Design review of a nanobody against ComK

The starting design was a 125-residue nanobody that lay against a largely helical surface of competence protein ComK from Lysinibacillus telephonicus, using all three CDR loops and part of its framework.

Target sequence: MCFEEMKILKEHACHAIAPYYNGMHSSIIYTDQGHVFSKEPVQKIIENLCLEYGSTLLGRLHASREMLGYIKNPPILISESLPRVAIQAPCYYTKETIWIIDLNFKIKNATYFSEIIFNPQIKLPIDLSLEAIRQRKLKGFELLVKFML

Starting nanobody: QVQLVESGGGSVQAGGSLRLSCAASGTLLDDYVMGWFRQAPGKEREGVAALISSSGTAYYADSVKGRFTVSLDNAKNTVYLQMNSLKPEDTALYYCAAVQPNPDGSLAGNFKVYWGQGTQVTVSA

A model of the two together, with the target as the first chain:
């Protein structure tokens, strides 16, 4: 399931998987070569990505809490062989989870929300303070470090 | 182009100290996770220490905790590994690594790990 989404995530440098509803689609995948709409919800895409790399999303969340201590909405390690981590943040508009794969983003306050910025064309409003998303990015790096050590 | 150059390796008696340096060029280290790794003959490469550059938070393998210290000098764009109370078991080729996700538009969207060439540390009994 999610065959086309998995192909995109494996073949392109992907920034994030976010909720996007337009009557035909449920999510959007942002890549270094543009965006791709999907009929699949974000949760199904991330669950299938986890399975492609050999375990469930729930198992990865549990492992992350064992490694980092209890935290709300922890990062996950997606791939052990070529380490990839993803972090999560609530979409400002829908409150549903954005999964952020590219941790090389900037953070800024706009008037009503914080946003994560991958480049001038890709800015995602989030329902977290600047410090909260900064801490989630740092927890993603901590997970990566603990795997590498 | 990111380049990492290690230095400061050498031979030392057990109980001695060495300070390894990893000078980075081609980018600033402020968004990187910096790591020190080592590989002894006949063994798998293992992580020794790491530093999240943006927070200054350091992490250590259990085998080196309390003896090794990693630090960053932003002005010199250089990461250090201070190694004290060295043991023969610390003998290895030591590598610096810099981890940067999605830095150059590569086709796979994977974390990219830049490696130095390594510097030899030999600890005599």
């Amino acid at each position: 399931m999610c065959f086309e989404e998995m192909k995109i995530l494996k073949e392109h440098a992907c920034h994030a998987i976010a909720p996007y509803y337009n009557g035909m689609h449920s999510s959007i995948i942002y890549t270094d070569q543009g965006h791709v709409f999907s009929k699949e919800p974000v949760q199904k895409i991330i669950e299938n990505l986890c399975l492609e790399y050999g375990s469930t999303l729930l198992g990865r969340l549990h492992a992350s809490r064992e490694m980092l201590g209890y935290i709300k909405n922890p990062p996950i390690l997606i791939s052990e062989s070529l380490p990839r981590v993803a972090i999560q943040a609530p979409c400002y508009y829908t409150k549903e989870t954005i999964w952020i794969i590219d941790l090389n983003f900037k953070i800024k306050n706009a008037t009503y929300f914080s946003e994560i910025i991958f480049n001038p064309q890709i800015k995602l409003p989030i329902d977290l303070s600047l410090e909260a998303i900064r801490q989630r990015k740092l927890k993603g790096f901590e997970l990566l470090v603990k795997f590498m050590l | 182009q990111v380049q990492l150059v290690e230095s400061g390796g050498g031979s030392v008696q057990a109980g001695g100290s060495l300070r390894l340096s990893c000078a980075a060029s081609g980018t600033l280290l402020d968004d990187y996770v910096m790591g020190w790794f080592r590989q002894a003959p006949g063994k798998e490469r293992e992580g020794v220490a790491a530093l999240i550059s943006s927070s200054g938070t350091a992490y250590y393998a259990d085998s080196v905790k309390g003896r090794f210290t990693v630090s960053l000098d932003n002005a010199k764009n250089t990461v250090y590994l201070q190694m004290n109370s060295l043991k023969p078991e610390d003998t290895a080729l030591y590598y610096c690594a810099a981890v940067q996700p999605n830095p150059d538009g590569s086709l796979a969207g994977n974390f990219k790990v830049y490696w130095g060439q390594g510097t030899q540390v030999t600890v005599s009994a």

Numbering runs sequentially along each chain, with no antibody scheme. The binder's Val33 in CDR1 and Ala50, Ile52, Ser55 and Tyr59 in CDR2 covered the target's C-terminal helix between Leu138 and Lys146. Framework Phe37 and CDR3 Val99 both met target Met148. Further along CDR3, Pro101 rested on target Leu103, and Phe111 on target Pro83 and Arg84. The structures and binding effects described here, however plausible, were computed and not measured.

Predicted binding verdict for Y59F+N102D in the starting design: worsened. Tyr59 had lain across target Glu142, Val145 and Lys146, while Asn102 in CDR3 had grazed target Asp102 and Asn104. The candidate could not be placed reliably. Losing a hydroxyl near charged residues or bringing two aspartates together might have been responsible, but the replacements were not tried separately.

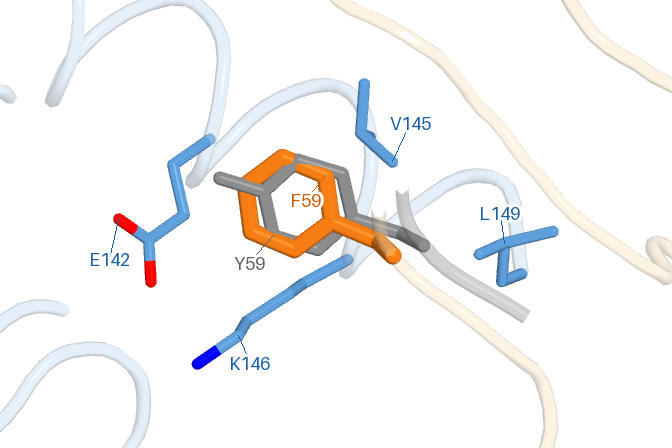
Y59F beside target Glu142, Val145, Lys146 and Leu149, with the old side chain gray, the new one orange and target residues blue. Throughout, dashed lines are the polar contacts of just the one model drawn; a bond that most other predictions lack is treated as absent in the text.

On the next prediction, I52P+F111W made binding weaker than in the starting design. Ile52 had covered target Phe141 and Glu142, and Phe111 had sat against target Pro83 and Arg84. No dependable pose emerged. Proline may have distorted CDR2, or tryptophan may have been too bulky for its site.

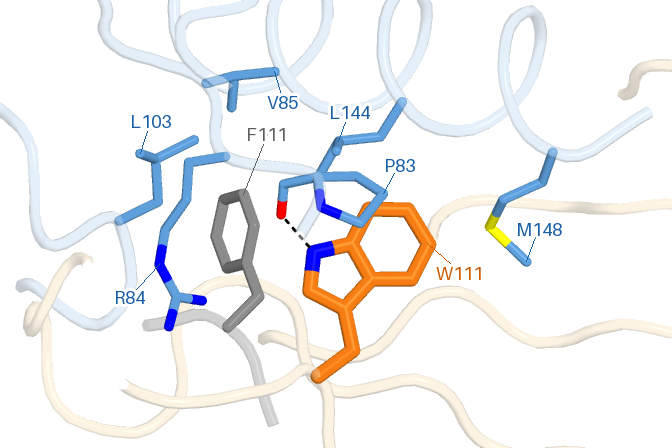
F111W among target Pro83, Arg84, Val85, Leu103, Leu144 and Met148.

Introduced into CDR3, P103I+S106R gave an improved predicted affinity. Neither proline nor isoleucine at 103 kept a lasting contact with the target. Ser106 had only brushed target Ala13, whereas Arg106 lay against His12 and Ala13, hydrogen-bonded to the backbone of Glu11, and bonded through its own backbone to Arg84. Arginine's reach and hydrogen-bond donors offered a likely explanation, although Ile103 could have contributed by freeing the loop from proline. This candidate became the current lead.

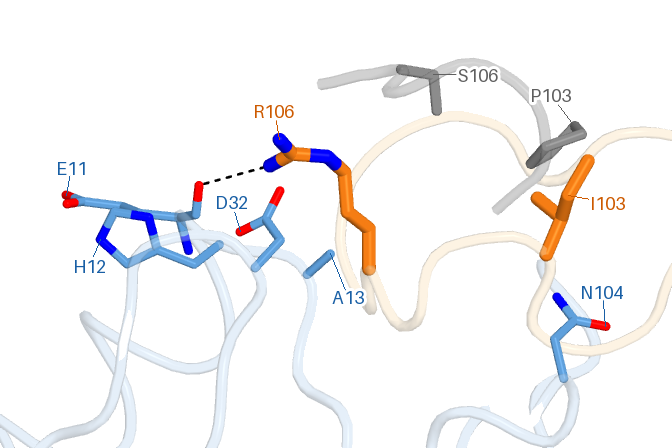
P103I+S106R near target Glu11, His12, Ala13, Asp32 and Asn104, with the old binder laid onto the new pose.

When the current lead took on N110I, the computed result was a loss of binding. Asn110 in CDR3 had lightly touched target Leu82 and Arg84, and isoleucine kept only the touch on Arg84. Hydrogen bonds from Arg106 to target Glu11 and from the Leu107 backbone to target Tyr53 disappeared, suggesting that the branched side chain disturbed the loop without adding useful packing.

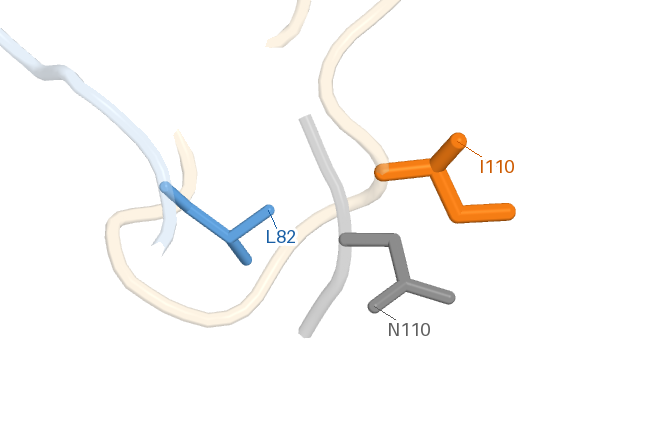
N110I beside target Leu82.

G105S was predicted to be roughly neutral for binding. Gly105 in CDR3 had shared a backbone hydrogen bond with target Cys14. Serine also bonded to that backbone and nestled against target Ala13, Cys14 and Asp102, while its neighbors gained backbone bonds to target Arg84 and Leu9. However, Arg106 traded its bond to target Glu11 for packing, and Leu107 left target Arg84. Gains and losses apparently cancelled, and the replacement was not kept.

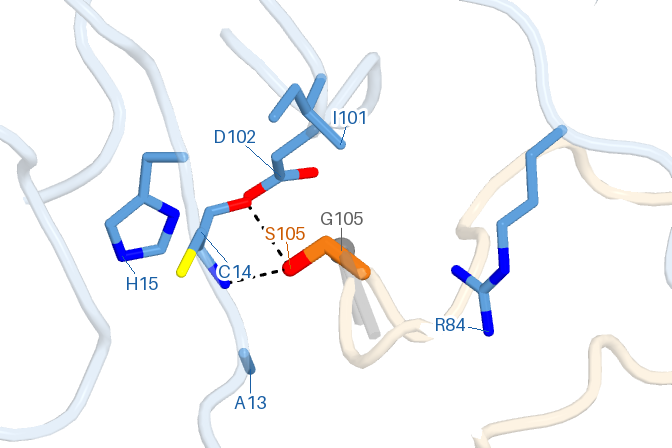
G105S among target Ala13, Cys14, His15, Arg84, Ile101 and Asp102.

The modelled verdict on S55L was that binding worsened. Ser55 in CDR2 had rested on target Leu138. Leucine might seem a natural partner there, but the candidate had no trustworthy pose, perhaps because this turn needed a small or polar residue.

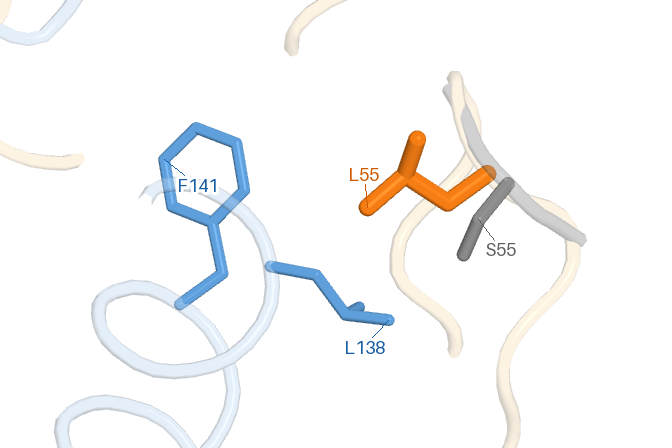
S55L beside target Leu138 and Phe141.

By prediction, G109D made binding little different. Aspartate at this CDR3 position only skimmed target Leu82, as glycine had, and Arg106 gained some packing against target Glu11. The new charge seemed to find no partner, and the current lead kept its glycine.

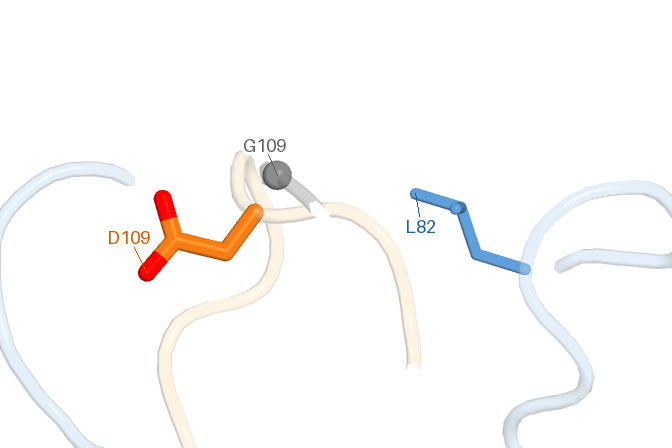
G109D beside target Leu82.

Placed in the current lead, R106I compromised the expected affinity. Arg106 had reached the target's Glu11 to Ala13 stretch, and with isoleucine the binding mode became uncertain. A shorter side chain unable to donate hydrogen bonds probably suited that exposed backbone poorly. This supported a role for arginine in the earlier gain, without excluding one for Ile103.

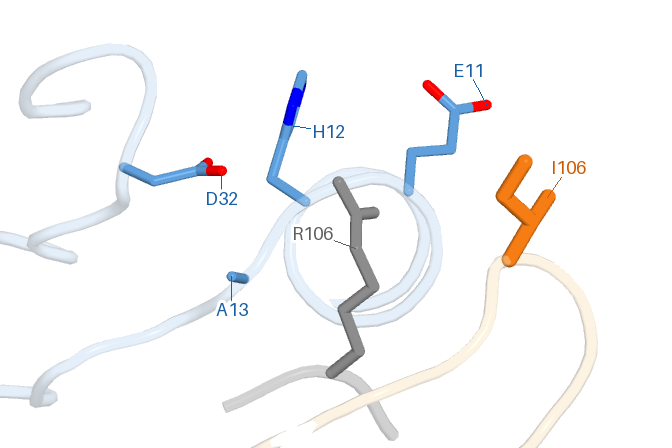
R106I laid onto the earlier design's pose, near target Glu11, His12, Ala13 and Asp32.

With I103Y in the binder, the result was a predicted loss of binding. Ile103 had held no persistent target contact, yet the tyrosine candidate could not be positioned with confidence. The contacts did not explain this outcome.

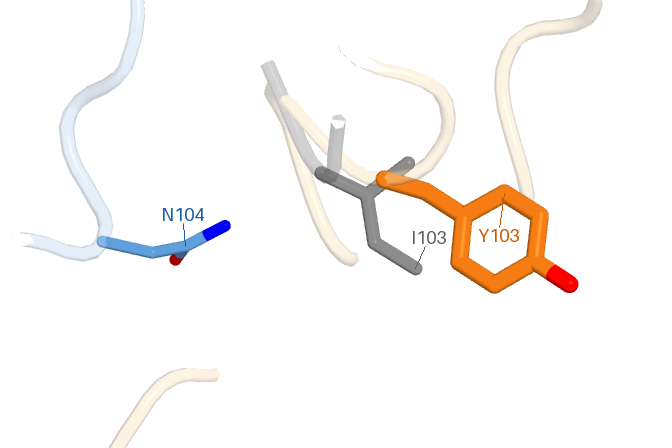
I103Y near target Asn104.

G109K was computed to be unfavorable for binding. Gly109 had made only glancing contact with target Leu82, and lysine left no convincing pose. Since aspartate had been tolerated, a strict need for glycine was unlikely; lysine's length or positive charge was the more plausible cause.

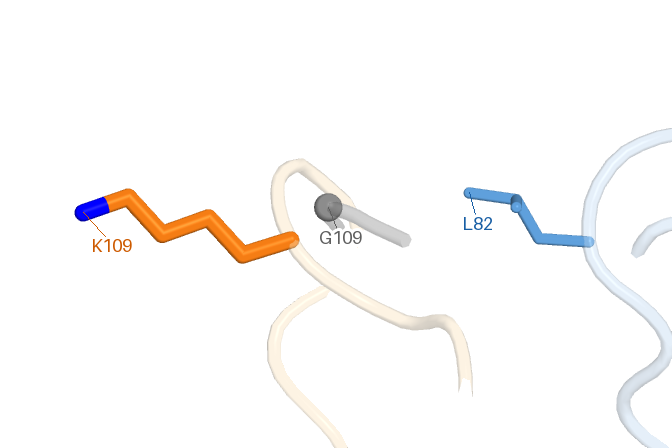
G109K beside target Leu82.

For D104S, the predicted verdict was worse binding. Asp104 in CDR3 had sat at the fringe of target Ala13, Cys14 and Arg84, and the serine candidate's placement was unreliable. The carboxylate may have attracted Arg84 or helped shape the loop, though such faint contacts established neither.

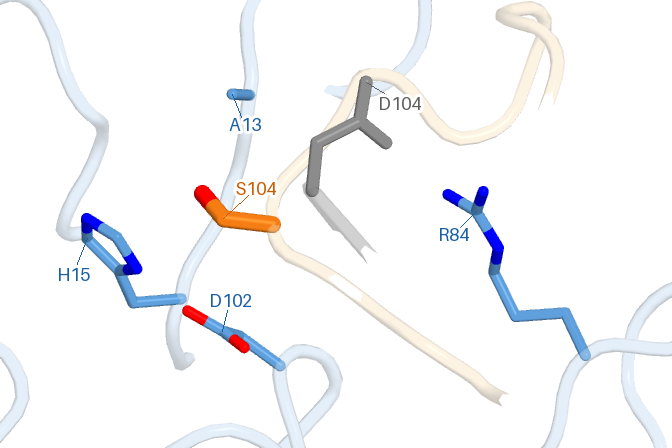
D104S near target Ala13, His15, Arg84 and Asp102.

As modelled, N110Y made binding much stronger. Where asparagine had hardly reached target Leu82 and Arg84, tyrosine packed against both, and the nanobody shifted. Pro101 moved from target Leu144 to Leu103 and Asn104, while binder Asn102 gave up target Arg84 and Val85 for a backbone hydrogen bond to Asn104. A broad aromatic ring can cover both a leucine and the flat end of an arginine, which may explain why tyrosine helped where isoleucine had not. This candidate became the current lead.

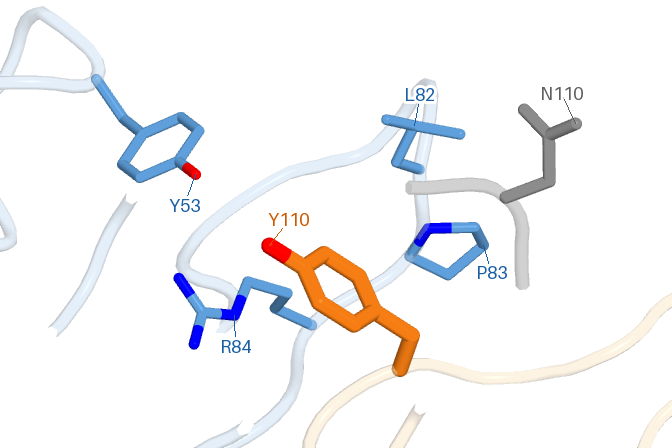
N110Y near target Tyr53, Leu82, Pro83 and Arg84, with the old binder laid onto the new pose.

Introduced together into CDR3, V99F+G109H severely compromised the predicted affinity. Phe99 reached target Leu144 as well as valine's partner, Met148. His109 made a backbone hydrogen bond to target Arg84 in place of glycine's scattered light contacts. But the pose moved again, separating Val33 from target Val145, Ile52 from Glu142 and Pro101 from Leu103, while Pro101 and Asn102 returned to their previous partners. Added bulk at either position may have undone the seating gained with Tyr110.

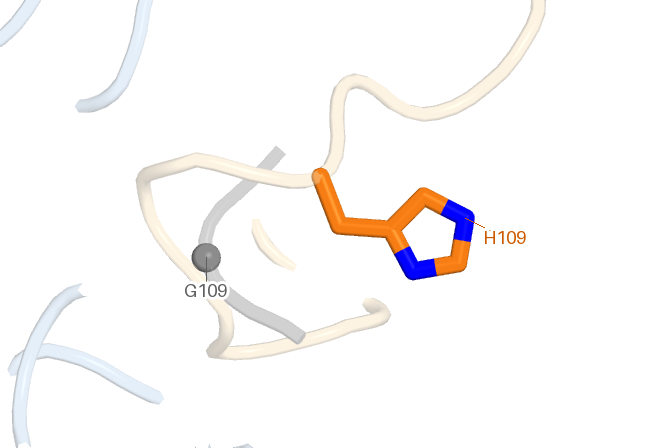
G109H with the old binder laid onto the new pose and no target residue close enough to be drawn.

When the binder took on A50K, the computed result was a large loss of binding. Ala50 in CDR2 had sat against target Val145, and no credible pose was found with lysine. A long, charged side chain probably could not be accommodated against this nonpolar part of the helix.

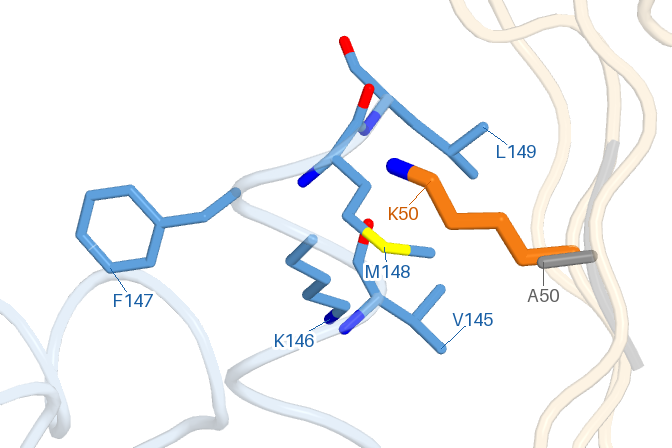
A50K laid onto the earlier design's pose, beside target Val145, Lys146, Phe147, Met148 and Leu149.

L107R was predicted to be highly favorable for binding. Arginine at this CDR3 position merely grazed target Ala13, as leucine had. Elsewhere, binder Leu29 gained packing on target Asn104, Ala50 on Leu149 and Val113 on Pro83, while Asn102 lost its backbone bond to target Asn104. The local contact did not explain the gain, which may have come indirectly through better seating. The replacement was kept.

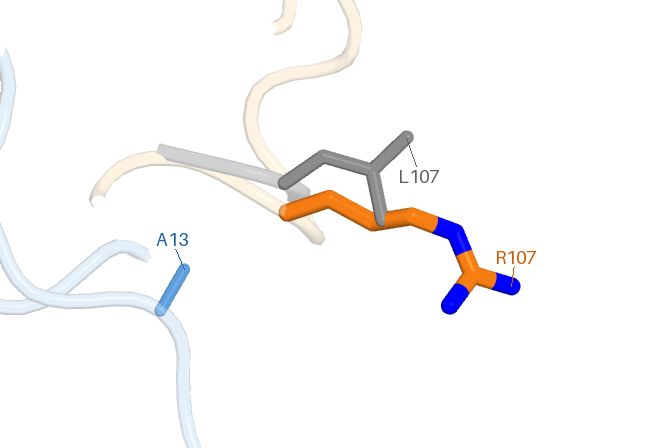
L107R beside target Ala13.

The best design overall carried P103I+S106R+L107R+N110Y. It was predicted to bind far better than the start, with a confidently modelled interface.

Final nanobody: QVQLVESGGGSVQAGGSLRLSCAASGTLLDDYVMGWFRQAPGKEREGVAALISSSGTAYYADSVKGRFTVSLDNAKNTVYLQMNSLKPEDTALYYCAAVQPNIDGRRAGYFKVYWGQGTQVTVSA

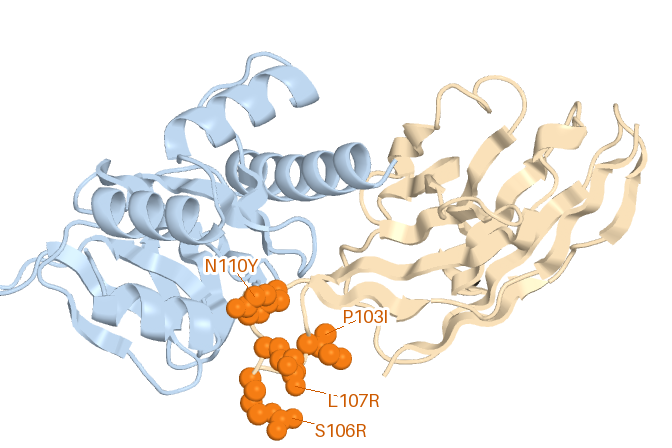
The final complex, with the target pale blue, the binder pale orange and side chains that differ from the start as orange spheres.

The predictions favored a close, mostly nonpolar fit over target Phe141, Val145, Met148 and Leu149. Binder Val33, Ala50, Ile52 and Val99 supplied compact aliphatic side chains, Phe37 and Tyr59 supplied rings, and Asp31 added a salt bridge to target Lys137. In CDR3 they favored Pro101 against target Leu103 and Asn104, and an aromatic pair: Tyr110 covered target Leu82 and Arg84 and hydrogen-bonded to the latter, while Phe111 sat among target Pro83, Val85, Leu103, Phe141 and Leu144. The backbones of binder Ala108, Gly109 and Phe111 bonded to target Cys14, Arg84 and Pro83, respectively, so loop shape probably mattered too.

The predictions also preferred Ile103, Asp104, Arg106 and Arg107 in the binder, although none was among the main final contacts. They argued against lysine at 50 or 109, leucine at 55, tyrosine at 103, serine at 104 and isoleucine at 106 or 110, and against Y59F+N102D, I52P+F111W and V99F+G109H as pairs.